The target is a bacterial polymerase beta nucleotidyltransferase domain-containing protein.

Target sequence: MTLLQRLDRERVERREALRLEVRQQLRDVLRRLNPASEVVIFGSVAEPFHFTETSDIDLALAAEPAGLSIYQLTGLLAEEMGRPVDVILLSECRFRDRILEEGELWTLPR

Starting nanobody, numbered sequentially along the chain: DVQLQESGGGLVQAGGSLRLSCAASGSINGFDILGWWRQAPGKEREFVARIIVPGKPDLADSVKGRFTISIDSAENTLALQMNRLKPEDTAVYYCFAAYGYEYWGQGTQVTVSS

Predicted starting complex, target first:
């Protein structure tokens, strides 16, 4: 294994570890805020080896969040996560089918 | 406004079967997510099974191989077939639907005696 191959493997592994850490943090925050029974994560946060230090977090909801607006939820998540978060409502999104097919569905206790 | 009504709950001995049904006032196929949740006394309401419409089922690990979720479009109902029931399955079972808002049924009691 060359030095360049080793450095590249280490970068890939570090970024994947970041993705897994961000996912765990996001799950903990969502469990505490509990905005919906189910949340779809999509984009790079949901795709192995595609998340980087500059990536945003993409979420979709099948229903309006409980007890707060989507704008309030987005702001709270961005603050807690220390990075931009985009939250969309599936019933208002033209990419609904793609998001549901390609995304990862998380369930929160009620 | 969508109304959901569960039926089919009751008392059954361990190892037995029950079939729950959920009737919807609107088209059952018009939702993004349809499902069943349950709540035992003193516990949080927990996920049991769902269908991501148009028909991708997903079940909680604790019920895989024992429960089956399905849509009956002709009857406009969501069904949960529960086989090999255990005392741990004792709970109020709620029908759930999501599109724009979350909709919940009133719940139906399932009691599994040992």
């Amino acid at each position: 294994m060359t030095l360049l191959q080793r450095l590249d493997r280490e970068r890939v592994e570090r970024r994947e570890a970041l993705r897994l850490e961000v996912r765990q943090q996001l799950r903990d925050v969502l469990r505490r805020l509990n905005p919906a029974s189910e949340v779809v994560i999509f984009g790079s946060v949901a795709e192995p080896f595609h998340f980087t230090e500059t990536s945003d977090i993409d979420l979709a909801l099948a229903a309006e969040p409980a007890g707060l607006s989507i704008y309030q939820l987005t702001g709270l998540l961005a603050e807690e996560m220390g990075r931009p978060v985009d939250v969309i409502l599936l019933s208002e999104c033209r990419f609904r089918d793609r998001i549901l097919e390609e995304g990862e569905l998380w369930t929160l206790p009620r | 406004d969508v109304q959901l009504q569960e039926s089919g709950g009751g008392l059954v001995q361990a190892g037995g079967s029950l079939r729950l049904s959920c009737a919807a006032s609107g088209s059952i196929n018009g939702f993004d997510i349809l499902g069943w949740w349950r709540q035992a006394p003193g516990k949080e309401r927990e996920f049991v099974a769902r269908i991501i419409v148009p028909g991708k089922p997903d079940l909680a690990d604790s019920v895989k191989g024992r429960f089956t979720i399905s849509i009956d479009s002709a009857e406009n109902t969501l069904a949960l077939q529960m086989n090999r029931l255990k005392p741990e399955d004792t709970a109020v079972y709620y029908c759930f639907a999501a599109y724009g808002y979350e909709y919940w049924g009133q719940g139906t009691q399932v009691t599994v005696s040992s």

All structures and binding effects here are predicted by computer, and none is a laboratory measurement.

What do F31N, V53T and Y99F do together to the starting nanobody, our first template? F31 in CDR1 and V53 in CDR2 graze the target's R96, while Y99 in CDR3 rests on its S91. Computed binding goes down sharply. The mutant has no reliable pose, and no single edit can be blamed.

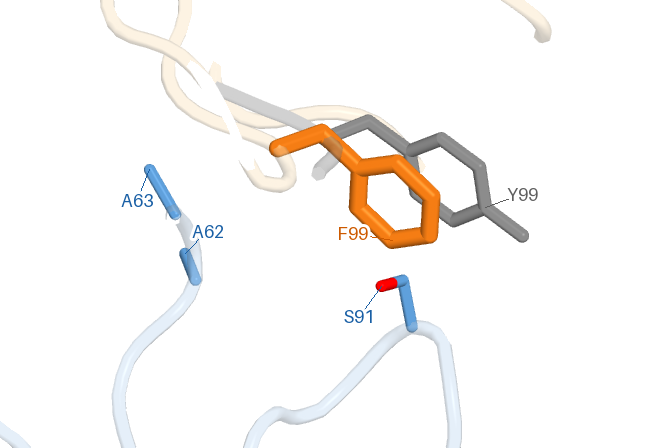
Y99F overlaid on the template's pose, with the old side chain gray, the new one orange and target residues A62, A63 and S91 blue. Here and below, any dashes link polar atoms that lie close in one sampled model; the description keeps to bonds found in a majority of the models.

What about V53E alone, at the valine that grazes target R96? Computed binding goes far down, again without a dependable pose. Glutamate might seem a good partner for arginine, but this stretch of the target also carries D97 and E101, which may repel it.

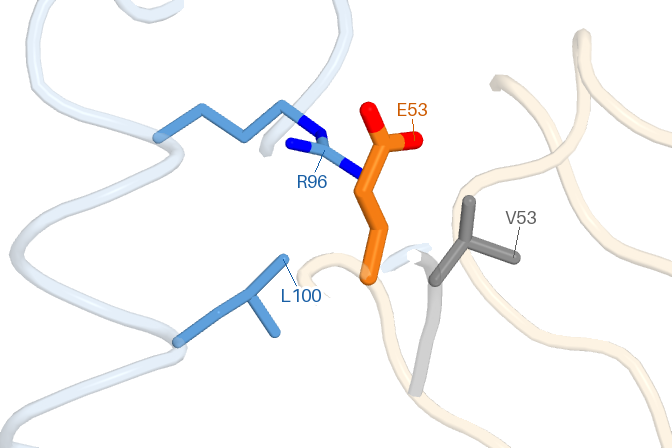
V53E overlaid on the template's pose, near target R96 and L100.

How does Y99H fare, changing the ring that lies against target S91? Computed binding goes up, and this mutant becomes the template. The smaller histidine ring lies against the same serine, so the contacts do not explain the gain.

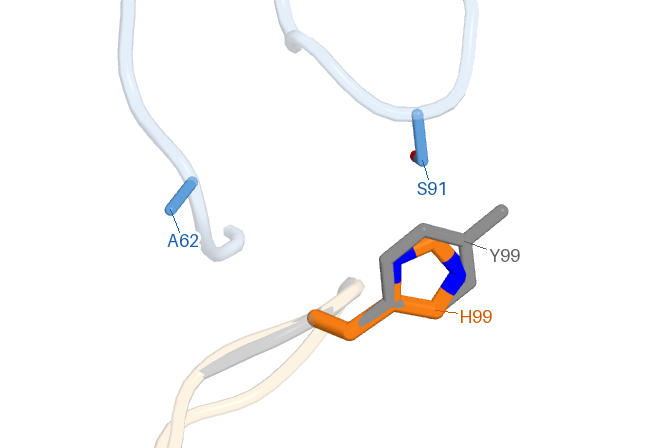
Y99H beside target A62 and S91.

What follows from D32I in CDR1, where the aspartate packs against target R96 and forms a salt bridge with it? Computed binding goes up, and the edit is carried forward. Isoleucine stays against R96 and also reaches the target's A62, L90 and S91, while binder Y101 settles against target E64. Covering this partly hydrophobic patch is probably worth more than the salt bridge, whose charges water can also satisfy.

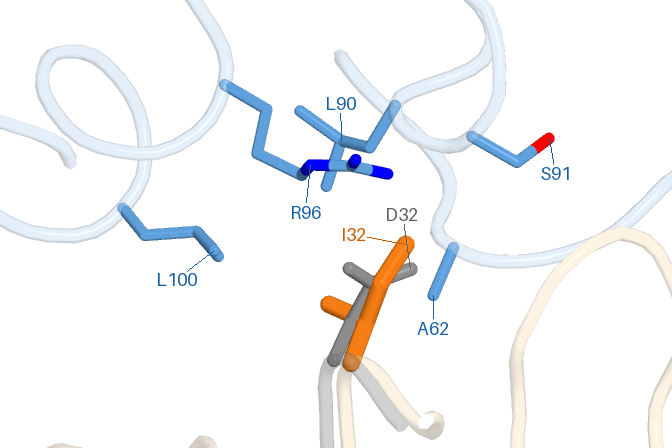
D32I among target A62, L90, S91, R96 and L100.

What does Y101A do in CDR3, where the tyrosine leans on target E64? Computed binding holds steady, and the template keeps its tyrosine. Alanine only brushes the target's A62 and A63, suggesting that the ring's contact with E64 adds little.

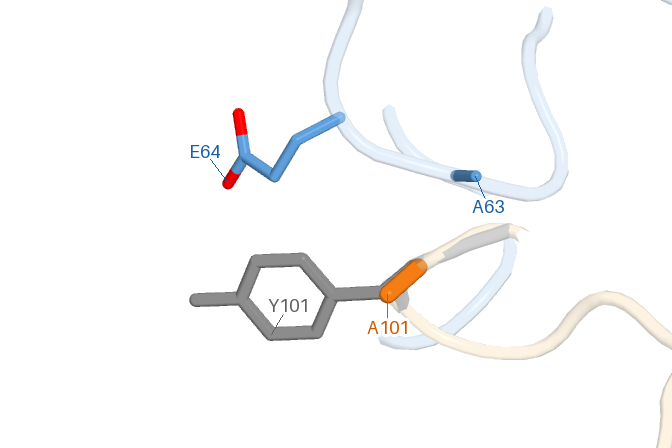
Y101A near target A63 and E64.

And F96N, at the base of CDR3, where the phenylalanine presses on target S37? Computed binding goes up, so N96 joins the template. The asparagine hardly touches target E38, but binder I52 and A98 make contacts with target L105 and A62, respectively. Binder E102 loses its hydrogen bond to the backbone of target S37 and sits near the like charge of E38. Removing the bulky ring may let neighboring residues seat better, outweighing those costs.

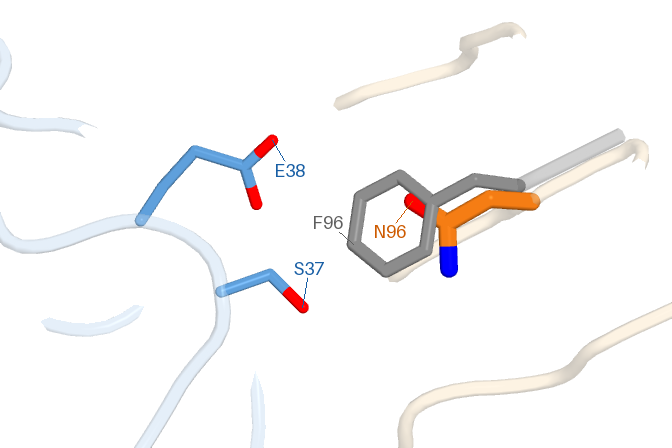
F96N near target S37 and E38.

What happens when I33G, G100V and Y101M are combined? I33 in CDR1 packs against the target's E38 and A62, G100 in CDR3 makes backbone hydrogen bonds with A62 and E64, and Y101 leans on E64. Computed binding goes down steeply, and no trustworthy pose emerges. Lost packing at 33 or a strained backbone at 100 could be responsible, but the edits cannot be separated.

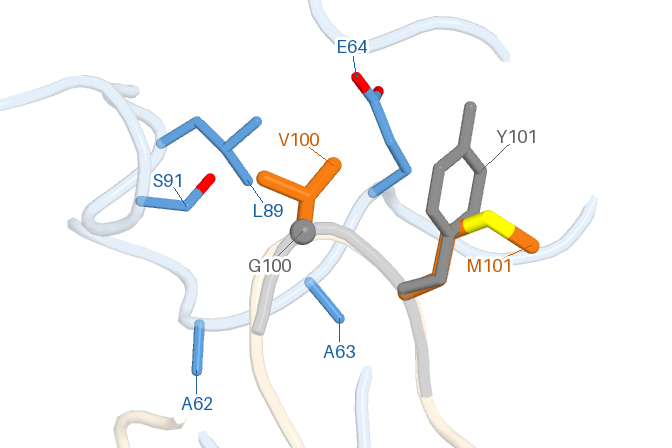
G100V and Y101M overlaid on the template's pose, near target A62, A63, E64, L89 and S91.

What does Y101A do now that the template carries N96? The tyrosine being replaced still rests on target E64. Computed binding is about the same, and the edit is left out. Alanine just skims target A63, so the ring again looks dispensable.

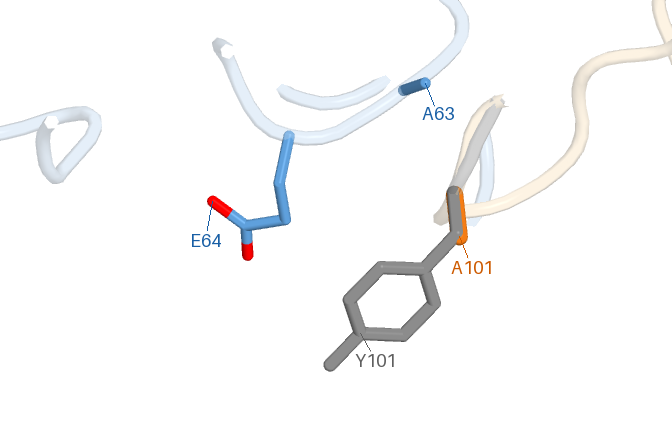
Y101A beside target A63 and E64.

How does the interface respond to A98T, at a CDR3 alanine that sits against target A62? Computed binding stays level, and A98 remains. Threonine touches both A62 and A63 of the target, and binder E102 packs on target S37 and regains its hydrogen bond to that backbone. Extra contacts need not mean stronger predicted binding.

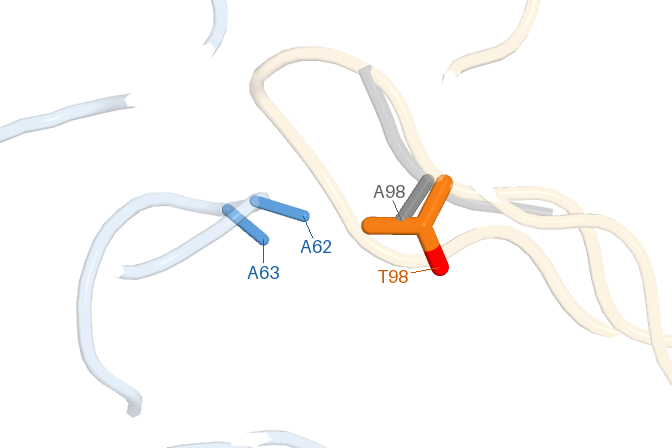
A98T against target A62 and A63.

What comes of G100W, at the glycine whose backbone pairs with target A62 and E64? Computed binding goes down by a wide margin. Tryptophan reaches the target's L89, S91 and E92 and keeps the bond to E64, but the bond to A62 is lost, as is binder I52's contact with target L105. The large ring probably displaces a loop that glycine lets lie close.

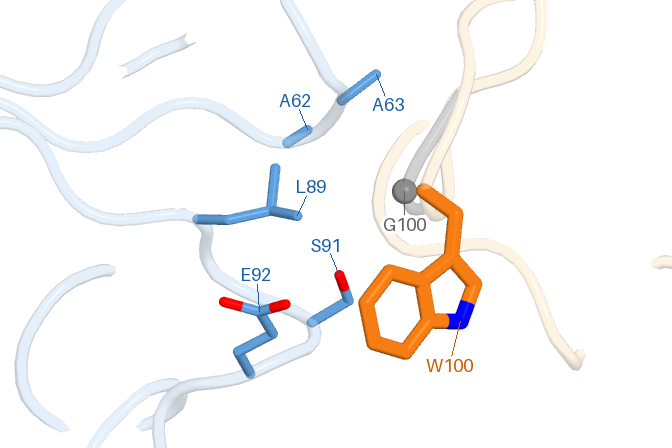
G100W among target A62, A63, L89, S91 and E92.

What about A98V, again at the alanine against target A62? There is no real change in computed binding, and the template stands. Like threonine, valine adds a contact with target A63 and brings binder E102 back against S37 and its backbone. The site seems to tolerate a small branched side chain, polar or not, without rewarding it.

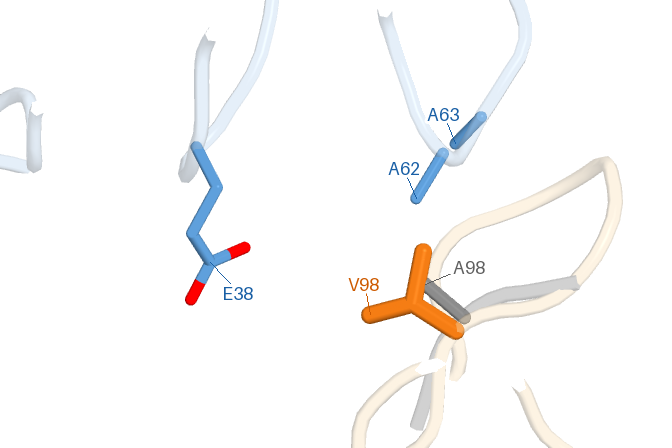
A98V near target E38, A62 and A63.

How does E102T fare in CDR3? The glutamate hydrogen-bonds to target S37 but also lies near the negative charge of target E38. Computed binding goes down. Threonine merely grazes target A63, and the binder's framework residue W104 loses its packing on target R110. These lost contacts appear to matter more than relief from charge repulsion.

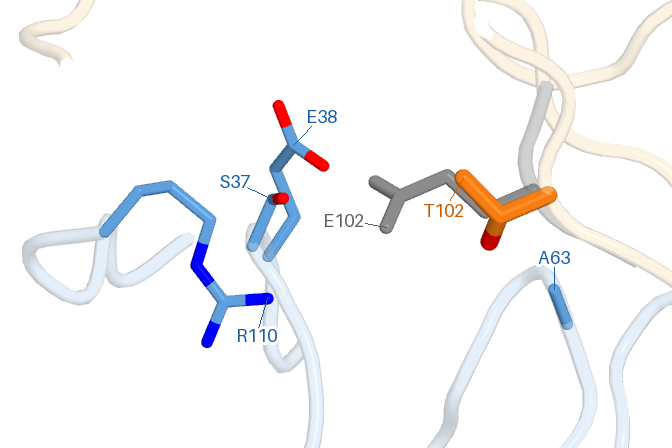
E102T with target S37, E38, A63 and R110.

What do V53S, P54N and P57K do together in CDR2, where none of the three old residues now touches the target consistently? Computed binding goes up, and all three edits enter the template. S53 brushes target L100, N54 brushes L100 and E101, and K57 makes no lasting contact. Replacing two prolines may let the loop relax against the target's helix, though no edit can be credited individually.

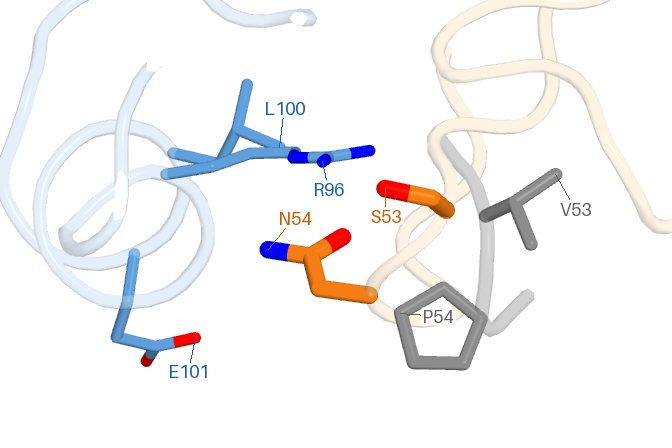
V53S and P54N near target R96, L100 and E101.

What is the effect of N96S, at the asparagine that lightly touches target E38? Computed binding barely moves, and N96 stays. Serine makes no consistent contact, which supports the idea that the earlier gain here came from removing phenylalanine's bulk.

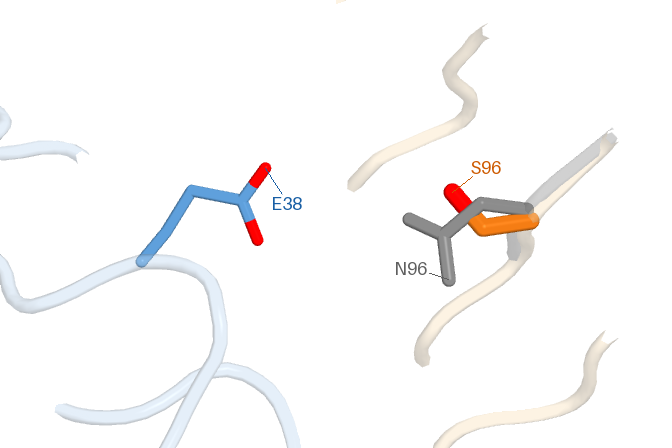
N96S near target E38.

What happens with H99Y, which returns the ring against target S91 to its starting form? Computed binding is essentially unchanged, so the template keeps histidine. Tyrosine packs on the same serine. Histidine's earlier advantage does not show up here, perhaps because it depends on the surrounding sequence.

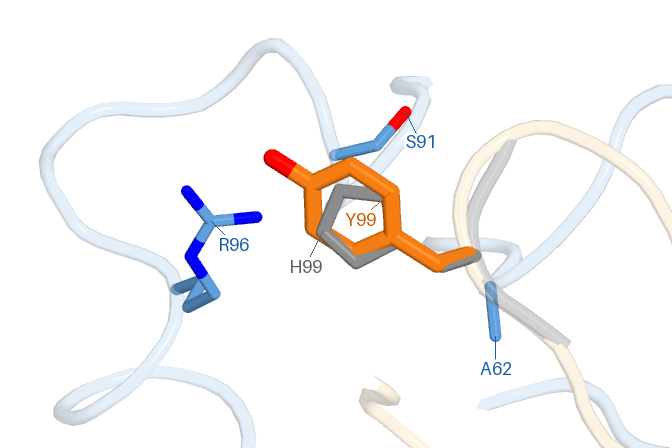
H99Y with target A62, S91 and R96.

How do S53D, A98L and Y101L act in combination? S53 brushes the target's L100, A98 sits against its A62, and Y101 leans on its E64. Computed binding goes down heavily, with no credible pose. An acid at 53 recalls V53E and may be repelled by target D97, but either leucine could also contribute.

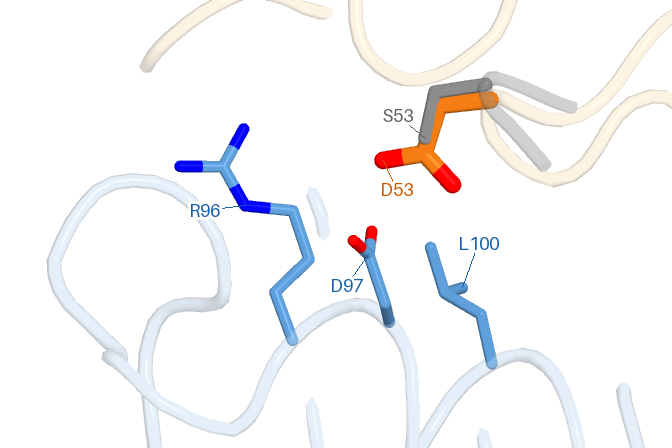
S53D overlaid on the template's pose, near target R96, D97 and L100.

What does I52S do in CDR2, where the isoleucine spans target L100 and L105? Computed binding goes down. Serine keeps only the L100 contact, while binder S53 and N54 gain hydrogen bonds to target D97 and E101, respectively. Those bonds apparently cannot replace hydrophobic packing across both leucines.

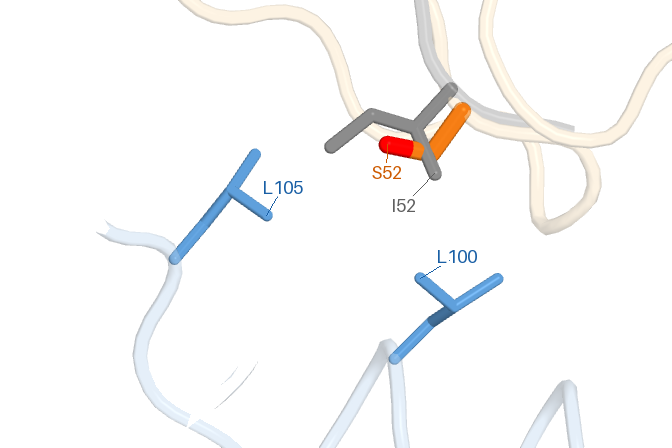
I52S beside target L100 and L105.

And I33H, at the CDR1 isoleucine that packs against target E38 and A62? Computed binding goes a long way down. Histidine keeps E38 but loses A62, and the binder's I52 and Y101 lose their contacts with target L105 and E64. A flat, polar ring probably fits this spot poorly and shifts the other loops.

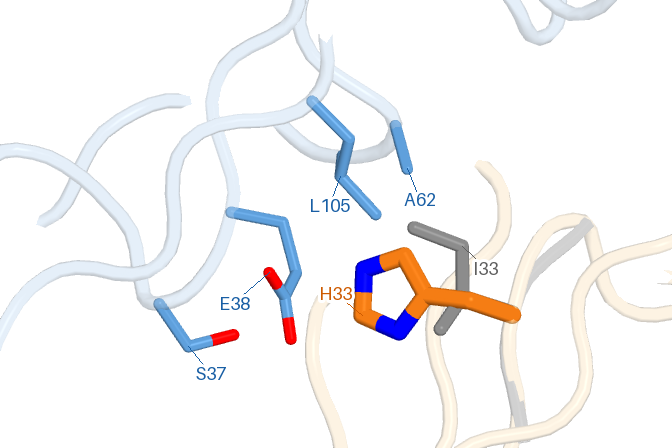
I33H among target S37, E38, A62 and L105.

What about I52P, again at the isoleucine across target L100 and L105? Computed binding goes down. Proline touches L100, as binder N54 now does, but misses L105. Serine and proline differ in polarity yet lose the same contact, which suggests that reach matters here.

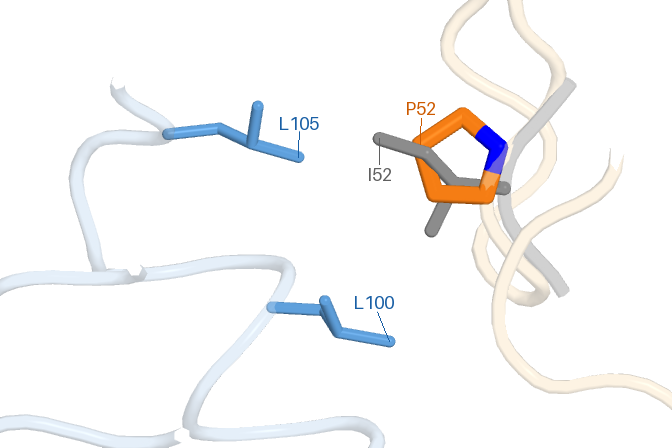
I52P beside target L100 and L105.

The best design overall carries D32I, V53S, P54N, P57K, F96N and Y99H. Its computed binding is far above the starting nanobody's, and its interface is predicted with confidence.

Final sequence: DVQLQESGGGLVQAGGSLRLSCAASGSINGFIILGWWRQAPGKEREFVARIISNGKKDLADSVKGRFTISIDSAENTLALQMNRLKPEDTAVYYCNAAHGYEYWGQGTQVTVSS

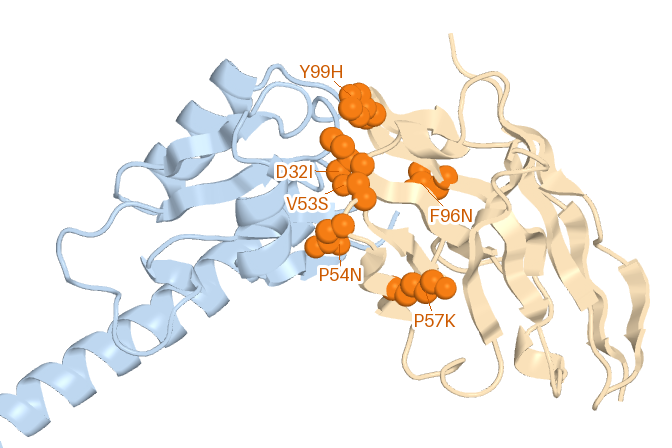
The whole final complex, with the target pale blue, the binder pale orange and the side chains that differ from the start as orange spheres.

What does this target want from a binder? The predictions favor aliphatic side chains at three binder positions: I32 on the target's A62, L90, S91, R96 and L100, I33 against its E38 and A62, and I52 across its L100 and L105. In CDR3 they favor G100 for backbone pairing with target A62 and E64, E102 for its hydrogen bond to S37, and a small polar residue at 96. Position 98 accepts alanine, threonine or valine, 99 histidine or tyrosine, and 101 tyrosine or alanine. The three CDR2 edits at 53, 54 and 57 are supported only as a set.

Binder R50 forms a salt bridge with target E38 and a hydrogen bond with T107, while framework residues W37, R45, F47 and W104 between them hold the target's S37, T107 and R110. None of these was edited, so their importance is inferred from contacts alone. The predictions argue against an acid at binder position 53, a shorter side chain at 52, histidine at 33, a bulky residue at 100 and threonine at 102.